The binder covers a patch of the bacterial chemotaxis protein CheW where hydrophobic side chains from several strands lie among loops carrying charged and polar groups. The binder is an antibody Fv, made of a heavy and a light variable domain.

The CheW sequence: MSNAQKVNESFILFELGKTSYGIPSRLVQQMEMLENVTPVPNAPHFVEGITLSRGQVIPLINLRKCFGFEKISHDMKTRLIVVNVNGRTVGFIVDTAREFVMIQSDTIQPPPEQIVGLSGQYLEGIAMLNERLVLLLNIEEVIKVETFTQK

The starting Fv: VH: EVQLLESGGGLVQPGGSLRLSCAASGFTIDDYYMSWVRQAPGKGLEWVSSILGVVGFIYYADSVKGRFTISRDNSKNTLYLQMNSLRAEDTAVYYCARGPFTNGGKKSGEPVWGQGTTVTVSS VL: QAVLTQPASLSASPGASASLTCTLRSGFSVGNYFIYWYQQKPGSPPQYLLRYKSDSNKQQGSGVPSRFSGSKDASANAGILLISGLQSEDEADYYCMILTINSTVFGGGTKLTVL

Here is the predicted structure of the unmutated complex.
């Protein structure tokens, strides 16, 4: 029985560059180190390929590329976040990932009208965690852009 | 040493424009909640505008929306305030202010204020 | 109604303590916010004193004497700046502030006089 259903929801936090992002924990199936990426011919530029995880073939979305950020080489901190949304299982490649946090709903604000470096359609909200800025992703919008890569 | 150095203030007629600059040193401005705050003569502090986060979320006080534009140049580590359609009530000392650290990882440094630059809007 | 309300003035004797209040409007809960405190002397920019959310989540400004401290009175929905052992140089204007994601809100300021 979860205490989060009233005013709080748990999020998995991850980083792209110097910016923190959150995904609702209920959508996260697992987090892993990134290993054994198999390229897919003719995939969109933001699709790194596929991987086999726990007997499942998972398409891999590079979030930096999806958001138009500068790409980086993968390293020991690189993480794969496997999400399940609307029956779709997709892996997000991120710079690092942290454990989950609880975010109070009254601290979540809509993104502002003016945003310089990211499309507001990918944001469900933004929050301040003890003065730290966290961008809450609209996973359904992110996955909609990637729908033709589903298997 | 952390410093904020404002410039660009002066005397301007109503309807005129000025561009304020704030050169930051000792820290990287996109790590912080960066703001312009003004103080009219004999009055309290009034928030004007902020830009925060590496992504760059921009907010304005209602009194300046549509007339003022905040921006930054991260390669010069400089914050700007373009002020257009100036009015007498915009007369104030304008401060550049560093708020809390907004990036993940390192704990925040403390708020810092510049010395201010004076804007006078008068016929 | 202003979001943050501070008394316009306060007087206290040297060596005594002053308790400066910053009351949040109904609809804002003091427990949700860091309360920032700034000191401003005539002709000078504001200077950061401290910020306080809870005893486990607070920060004293560099070089700010420990006789300056923050707290909250939840029943009054207020942040508090306590200045103990008042000195003549503590005579100044004091502003509280809260930071929301979409704005920064200052109180009207309290002029502290040390007689």
């Amino acid at each position: 029985m979860s205490n989060a259903q009233k005013v709080n929801e748990s999020f998995i936090l991850f980083e792209l560059g110097k910016t923190s992002y959150g995904i609702p924990s209920r959508l996260v199936q697992q987090m892993e180190m990134l290993e054994n990426v198999t390229p897919v011919p003719n995939a969109p530029h933001f699709v790194e390929g596929i991987t086999l995880s726990r007997g499942q073939v998972i398409p891999l979305i590079n979030l930096r590329k999806c958001f138009g950020f500068e790409k980086i080489s993968h390293d020991m901190k690189t993480r794969l976040i496997v999400v399940n949304v609307n029956g779709r299982t997709v892996g997000f490649i991120v710079d690092t990932a942290r454990e989950f946090v609880m975010i109070q709903s009254d601290t979540i604000q809509p993104p502002p009208e003016q945003i310089v470096g990211l499309s507001g359609q990918y944001l469900e909200g933004i929050a301040m965690l003890n003065e730290r800025l966290v961008l809450l992703l609209n996973i359904e919008e992110v996955i909609k852009v990637e729908t033709f890569t589903q298997k | 040493e952390v410093q904020l150095l404002e410039s660009g203030g002066g005397l301007v007629q109503p309807g005129g424009s000025l561009r304020l600059s704030c050169a930051a040193s000792g820290f990287t401005i996109d790590d912080y909640y960066m703001s312009w705050v003004r103080q009219a003569p004999g009055k309290g502090l009034e928030w004007v505008s902020s830009i925060l986060g590496v992504v760059g979320f921009i907010y304005y006080a209602d009194s300046v929306k549509g007339r003022f534009t905040i921006s930054r140049d991260n390669s010069k580590n400089t914050l700007y305030l373009q002020m257009n359609s100036l009015r007498a009530e915009d007369t104030a000392v304008y401060y550049c202010a560093r708020g809390p650290f907004t990036n993940g990882g390192k704990k925040s440094g403390e708020p810092v204020w510049g010395q201010g630059t004076t804007v006078t809007v008068s016929s | 109604q202003a979001v943050l309300t501070q008394p316009a003035s306060l007087s206290a004797s040297p060596g005594a303590s002053a308790s400066l209040t910053c009351t949040l409007r109904s609809g804002f809960s003091v427990g949700n916010y860091f309360i920032y405190w700034y000191q401003q002397k005539p002709g000078s920019p504001p200077q950061y004193l401290l910020r306080y959310k809870s005893d486990s989540n607070k920060q004293q400004g560099s070089g700010v004497p420990s006789r300056f401290s923050g707290s909250k009175d939840a029943s009054a929905n207020a942040g508090i700046l306590l200045i103990s052992g008042l000195q003549s140089e503590d005579e100044a204007d004091y502003y509280c502030m809260i930071l929301t994601i979409n704005s920064t809100v200052f109180g009207g300021g309290t002029k502290l006089t040390v007689l």

Every structure here is modeled, and every effect on binding is a prediction rather than a measurement. Binder residues carry H: or L: for the heavy or light chain, and residues without a prefix belong to CheW. Numbering runs sequentially along each chain and follows no antibody scheme.

Were the starting binder to take on H:tyrosine 59 to leucine and H:glycine 105 to isoleucine, the predicted result would be a large loss of binding. H:Tyr59, in CDR-H2, rests against Pro112, while H:Gly105, in CDR-H3, only grazes Arg132. The mutant yields no reliable complex, so its contacts cannot be read. Losing a ring against proline could hurt, as could a branched side chain in a glycine-rich loop.

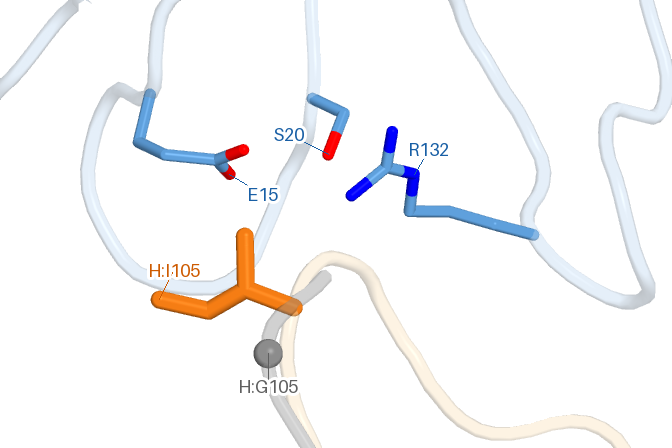
H:glycine 105 to isoleucine, with the old residue in gray, the new side chain in orange, and CheW's Glu15, Ser20 and Arg132 in blue. These views use one predicted model apiece and draw its polar contacts as dashes; the text goes by what most predictions agree on, which may be fewer bonds.

For H:phenylalanine 101 to lysine with L:asparagine 57 to leucine, the model gives greatly improved binding over the start. In CDR-H3, the lysine only brushes Glu131, as the phenylalanine does. In CDR-L2, the leucine gives up a hydrogen bond to Asn130. Elsewhere, H:Tyr33 gains a hydrogen bond to the Glu131 backbone, H:Val55 trades packing against Gly117 for Leu135, and H:Ile58 meets Val116, while L:Arg51 stops packing against Glu131. A positive charge near Glu131 or a better seated CDR-H2 may help, but neither mutation can be credited alone. Both are carried forward.

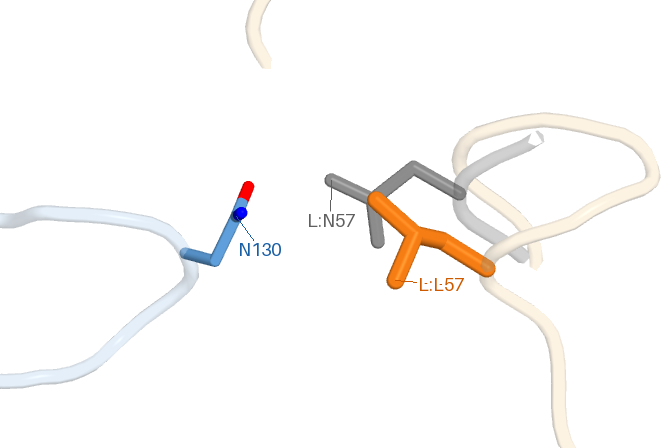
L:asparagine 57 to leucine, beside CheW's Asn130.

Under H:tyrosine 59 to tryptophan and L:asparagine 102 to isoleucine, predicted binding is far worse than for the best design so far. The tyrosine lies on Pro112, and L:Asn102, in CDR-L3, hardly reaches Gln109. Again no dependable bound structure emerges. Both mutants that replace H:Tyr59 behave this way, which suggests that tyrosine fits here, although each carries a second mutation.

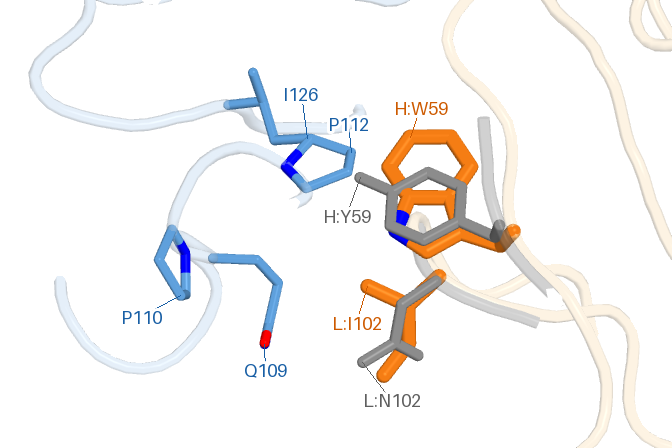
H:tyrosine 59 to tryptophan and L:asparagine 102 to isoleucine, with CheW's Gln109, Pro110, Pro112 and Ile126.

If you change L:threonine 100 to glutamine, predicted binding goes up. This CDR-L3 position makes only glancing contact with Met128 before and after, and the other difference is that H:Val54 loses its packing against Lys18. The contacts do not explain the gain. The glutamine joins the best design so far.

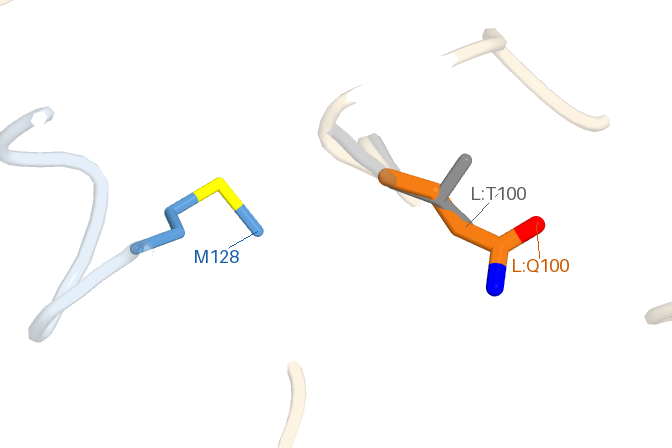
L:threonine 100 to glutamine, near CheW's Met128.

If H:phenylalanine 57 to tyrosine and H:isoleucine 58 to histidine are tested together, the mutant is expected to come out far behind the best design so far. H:Phe57, in CDR-H2, nestles among Pro112, Ile115, Leu123, Ile126, Leu133 and Leu135. Tyrosine keeps most of these neighbors but loses Leu133. Histidine still leans on Gln114, without the backbone hydrogen bond that H:Ile58 makes to it, and CDR-H1 sheds contacts with Lys18, Met128 and Glu131. A hydroxyl is costly to bury among hydrocarbons, so it is a plausible cause, as is the broken backbone pairing.

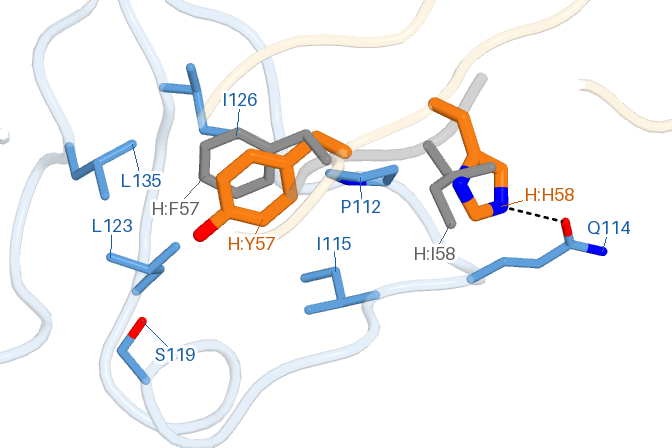
H:phenylalanine 57 to tyrosine and H:isoleucine 58 to histidine, among CheW's Pro112, Gln114, Ile115, Leu123, Ile126 and Leu135.

The next entry, H:aspartate 31 to glutamate with H:tyrosine 33 to arginine and H:asparagine 103 to aspartate, is a predicted improvement on the best design so far. In CDR-H1, H:Glu31 preserves the salt bridge to Lys18, while H:Arg33 only skims Met128 and gives up the tyrosine's contacts with Leu133 and Glu131. In CDR-H3, H:Asp103 settles against Lys18 and Thr19 and hydrogen bonds to the latter, where asparagine makes only faint contact with Lys18 and Arg132. The H:Gly104 backbone now bonds to the Lys18 backbone, and both H:Gly104 and H:Gly105 bond to Arg132. An acid may draw the loop toward this basic area, though no mutant isolates it. All three mutations are kept.

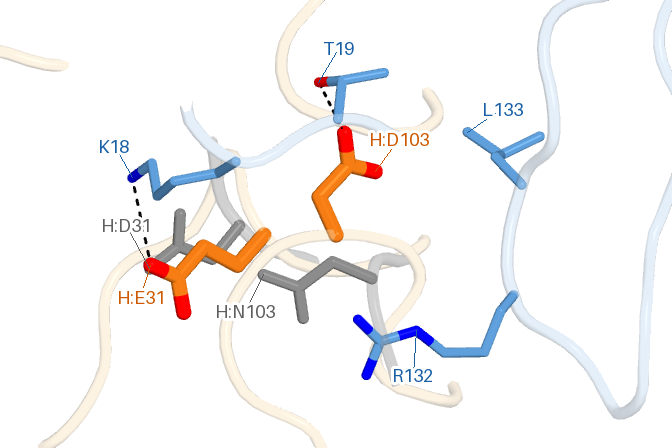
H:asparagine 103 to aspartate and H:aspartate 31 to glutamate, with CheW's Lys18, Thr19, Arg132 and Leu133.

Were the binder to take on H:lysine 101 to arginine and L:isoleucine 101 to asparagine, the result would be a large loss of predicted binding. Arginine, like lysine, stays at the fringe of Glu131. L:Ile101, in CDR-L3, covers Gln109, Ile126, Ala127 and Met128, and asparagine lets go of Ile126 and Ala127. Backbone hydrogen bonds from H:Val55 and H:Gly104 also disappear. A polar amide probably suits this nonpolar surface poorly, although the arginine may share the blame.

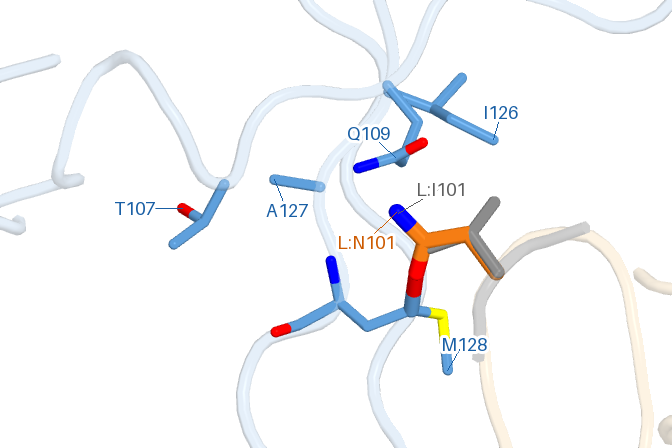
L:isoleucine 101 to asparagine, with CheW's Thr107, Gln109, Ile126, Ala127 and Met128.

For H:aspartate 30 to leucine, the model gives severely impaired binding. H:Asp30, in CDR-H1, forms a salt bridge with Lys18, whereas leucine finds no lasting partner. In CDR-H2, H:Val55 and H:Gly56 also lose their backbone hydrogen bonds to the loop holding Val116 and Gly117. Because this mutation comes alone, the loss belongs to it. The charge pair may help position the heavy chain, and the neighboring H:Glu31 apparently cannot stand in for it.

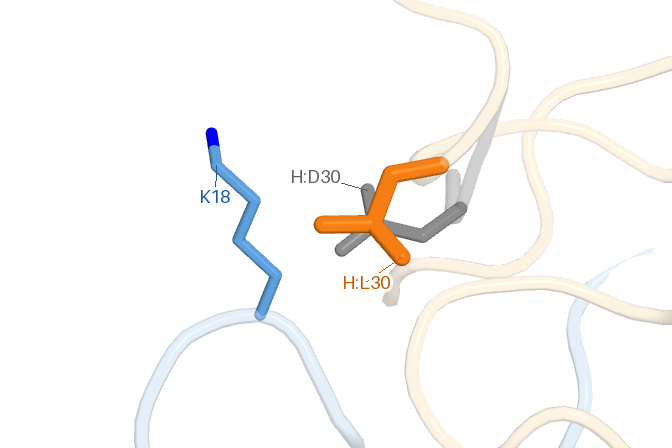
H:aspartate 30 to leucine, beside CheW's Lys18.

Under H:serine 108 to threonine and L:asparagine 102 to threonine, computed binding is worse than for the best design so far. Neither residue at H:108, in CDR-H3, holds a contact with CheW. L:Thr102 sits more snugly against Gln109 than asparagine does, but H:Asp103 stops packing against Lys18, and H:Gly104 loses its bonds to Lys18 and Arg132. A local gain seems to be outweighed by a disturbed CDR-H3, which is a reason to inspect the whole interface after any mutation.

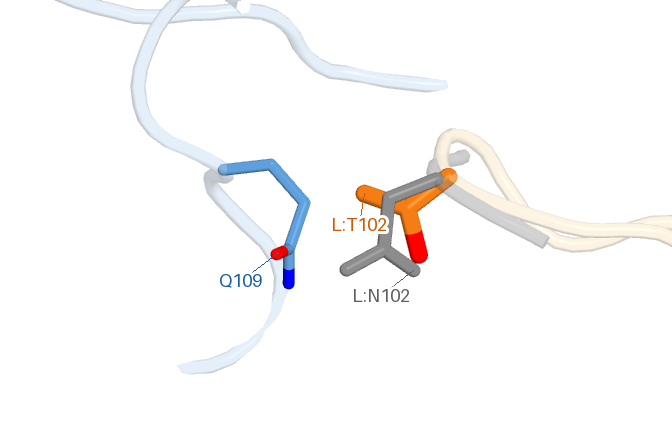
L:asparagine 102 to threonine, next to CheW's Gln109.

If you change H:valine 55 to tyrosine, L:phenylalanine 34 to glutamate and L:isoleucine 101 to tryptophan, predicted binding goes down sharply. H:Val55 pairs its backbone with Val116 and Gly117 while touching Leu118 and Leu135. L:Phe34, in CDR-L1, lies over Asn130 and Glu131, and L:Ile101 fits against the strand bearing Ile126. The mutant cannot be placed on CheW with confidence. The large rings may crowd their sites and the glutamate may repel Glu131, but these effects cannot be separated.

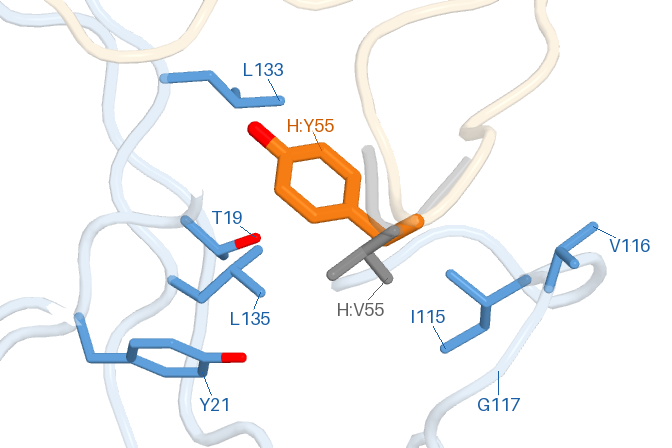
H:valine 55 to tyrosine, with CheW residues including Tyr21, Val116, Gly117 and Leu135.

If L:phenylalanine 34 to histidine is tested, it is expected to come out about level with the best design so far. Histidine keeps the packing against Glu131 but not Asn130, and L:Lys53 loses its hydrogen bond to Asn130. A smaller, more polar ring appears adequate here, and these Asn130 contacts seem to count for little. With no clear gain, phenylalanine stays.

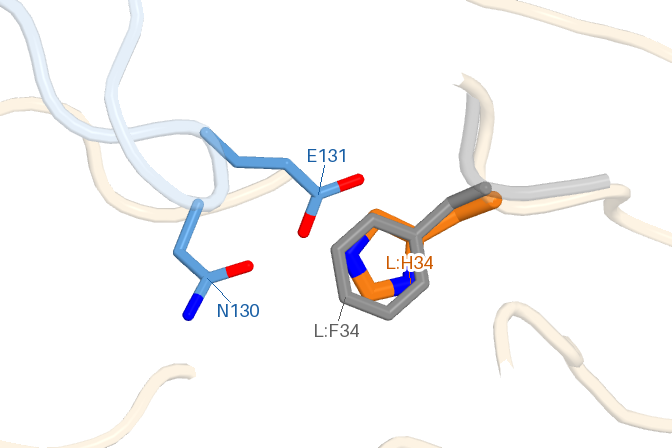
L:phenylalanine 34 to histidine, beside CheW's Asn130 and Glu131.

The entry for H:glycine 53 to phenylalanine is a large predicted regression from the best design so far. The glycine, in CDR-H2, scarcely meets Leu133. The new ring does press against that residue, but H:Leu52 loses its own contact with it, and the backbone bonds from H:Val55 to Gly117 and H:Gly56 to Val116 break. The loop probably needs glycine's small size or backbone freedom to lie correctly.

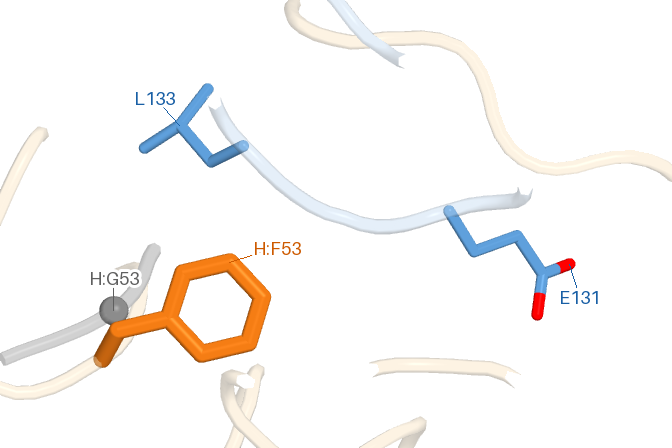
H:glycine 53 to phenylalanine, with CheW's Glu131 and Leu133.

Were the binder to take on H:threonine 102 to arginine and L:leucine 99 to glycine, the modeled result would be a steep loss of binding. H:Thr102, in CDR-H3, lies against Leu133 and pairs with its backbone, while L:Leu99, in CDR-L3, just reaches Glu131. No trustworthy complex results. A long arginine may not fit where the backbones approach so closely, and glycine may leave CDR-L3 less well supported.

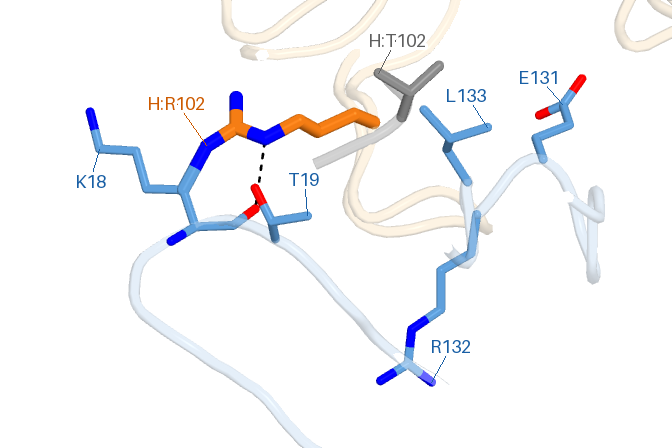
H:threonine 102 to arginine, with CheW's Lys18, Thr19, Glu131, Arg132 and Leu133.

For H:glycine 53 to methionine with L:phenylalanine 34 to histidine, the model gives strongly impaired binding. Histidine again rests on Glu131, methionine makes no stable contact, and H:Val55 and H:Gly56 lose their backbone pairing with CheW. Since the histidine alone is roughly neutral, methionine is the likely cause. Both a flexible side chain and an aromatic one at H:53 thus appear to unseat CDR-H2.

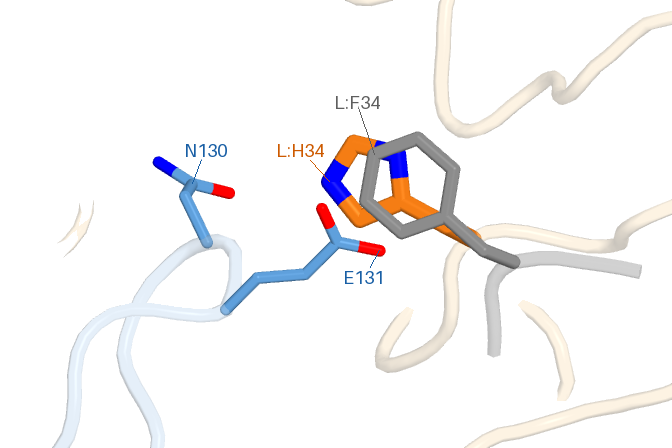
L:phenylalanine 34 to histidine in this mutant, with CheW's Asn130 and Glu131.

Under H:leucine 52 to tyrosine, H:glycine 104 to leucine and L:leucine 57 to phenylalanine, predicted binding is far worse than for the best design so far. H:Tyr52 retains the contact with Leu133, and L:Phe57 makes fuller contact with Asn130. H:Leu104 reaches Ser20, Arg98 and Arg132, but the backbone hydrogen bonds that H:Gly104 and H:Gly105 make with CheW are gone. Added packing apparently fails to repay those bonds, though any of the three mutations could contribute.

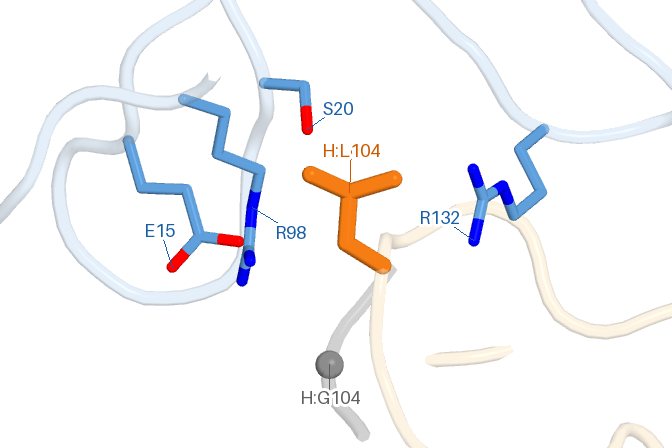
H:glycine 104 to leucine, with the earlier binder overlaid on the new pose near CheW's Glu15, Ser20, Arg98 and Arg132.

The best design overall combines H:aspartate 31 to glutamate, H:tyrosine 33 to arginine, H:phenylalanine 101 to lysine, H:asparagine 103 to aspartate, L:asparagine 57 to leucine and L:threonine 100 to glutamine. It is predicted to bind far better than the start, and its interface is modeled with confidence.

Its sequence: VH: EVQLLESGGGLVQPGGSLRLSCAASGFTIDEYRMSWVRQAPGKGLEWVSSILGVVGFIYYADSVKGRFTISRDNSKNTLYLQMNSLRAEDTAVYYCARGPKTDGGKKSGEPVWGQGTTVTVSS VL: QAVLTQPASLSASPGASASLTCTLRSGFSVGNYFIYWYQQKPGSPPQYLLRYKSDSLKQQGSGVPSRFSGSKDASANAGILLISGLQSEDEADYYCMILQINSTVFGGGTKLTVL

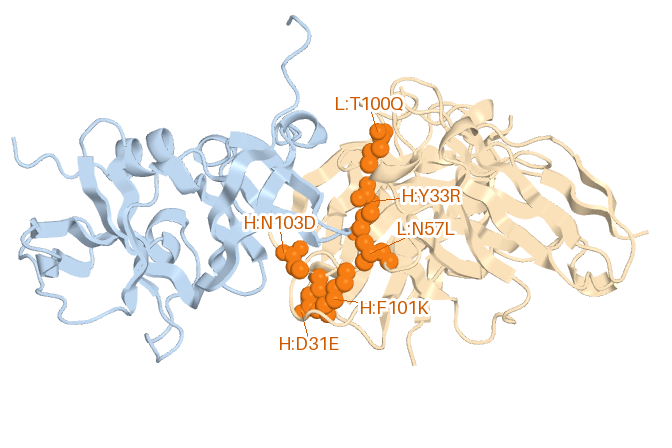
The whole final complex, with CheW in pale blue, the binder in pale orange, and the side chains that differ from the start as orange spheres.

Against this face of CheW, the predictions favor a CDR-H2 that pairs its backbone with Gln114, Val116 and Gly117 and sets a nonpolar ring, H:Phe57, into the hydrophobic patch. They favor glycine at H:53 and, on the less direct evidence of combined mutations, tyrosine at H:59 and aliphatic side chains at H:52, H:55 and L:101. Around Lys18 they favor acids, most clearly H:Asp30, accompanied by H:Glu31 and H:Asp103. H:Thr102, H:Gly104 and H:Gly105 bring the CDR-H3 backbone close enough to bond with Leu133, Lys18 and Arg132. At the polar edge by Glu131, either phenylalanine or histidine serves at L:34.

The predictions argue against bulk in place of these loop glycines, polar groups on the hydrophobic patch, and removal of the acid at H:30. They also disfavor extra side-chain packing that comes at the price of backbone hydrogen bonds.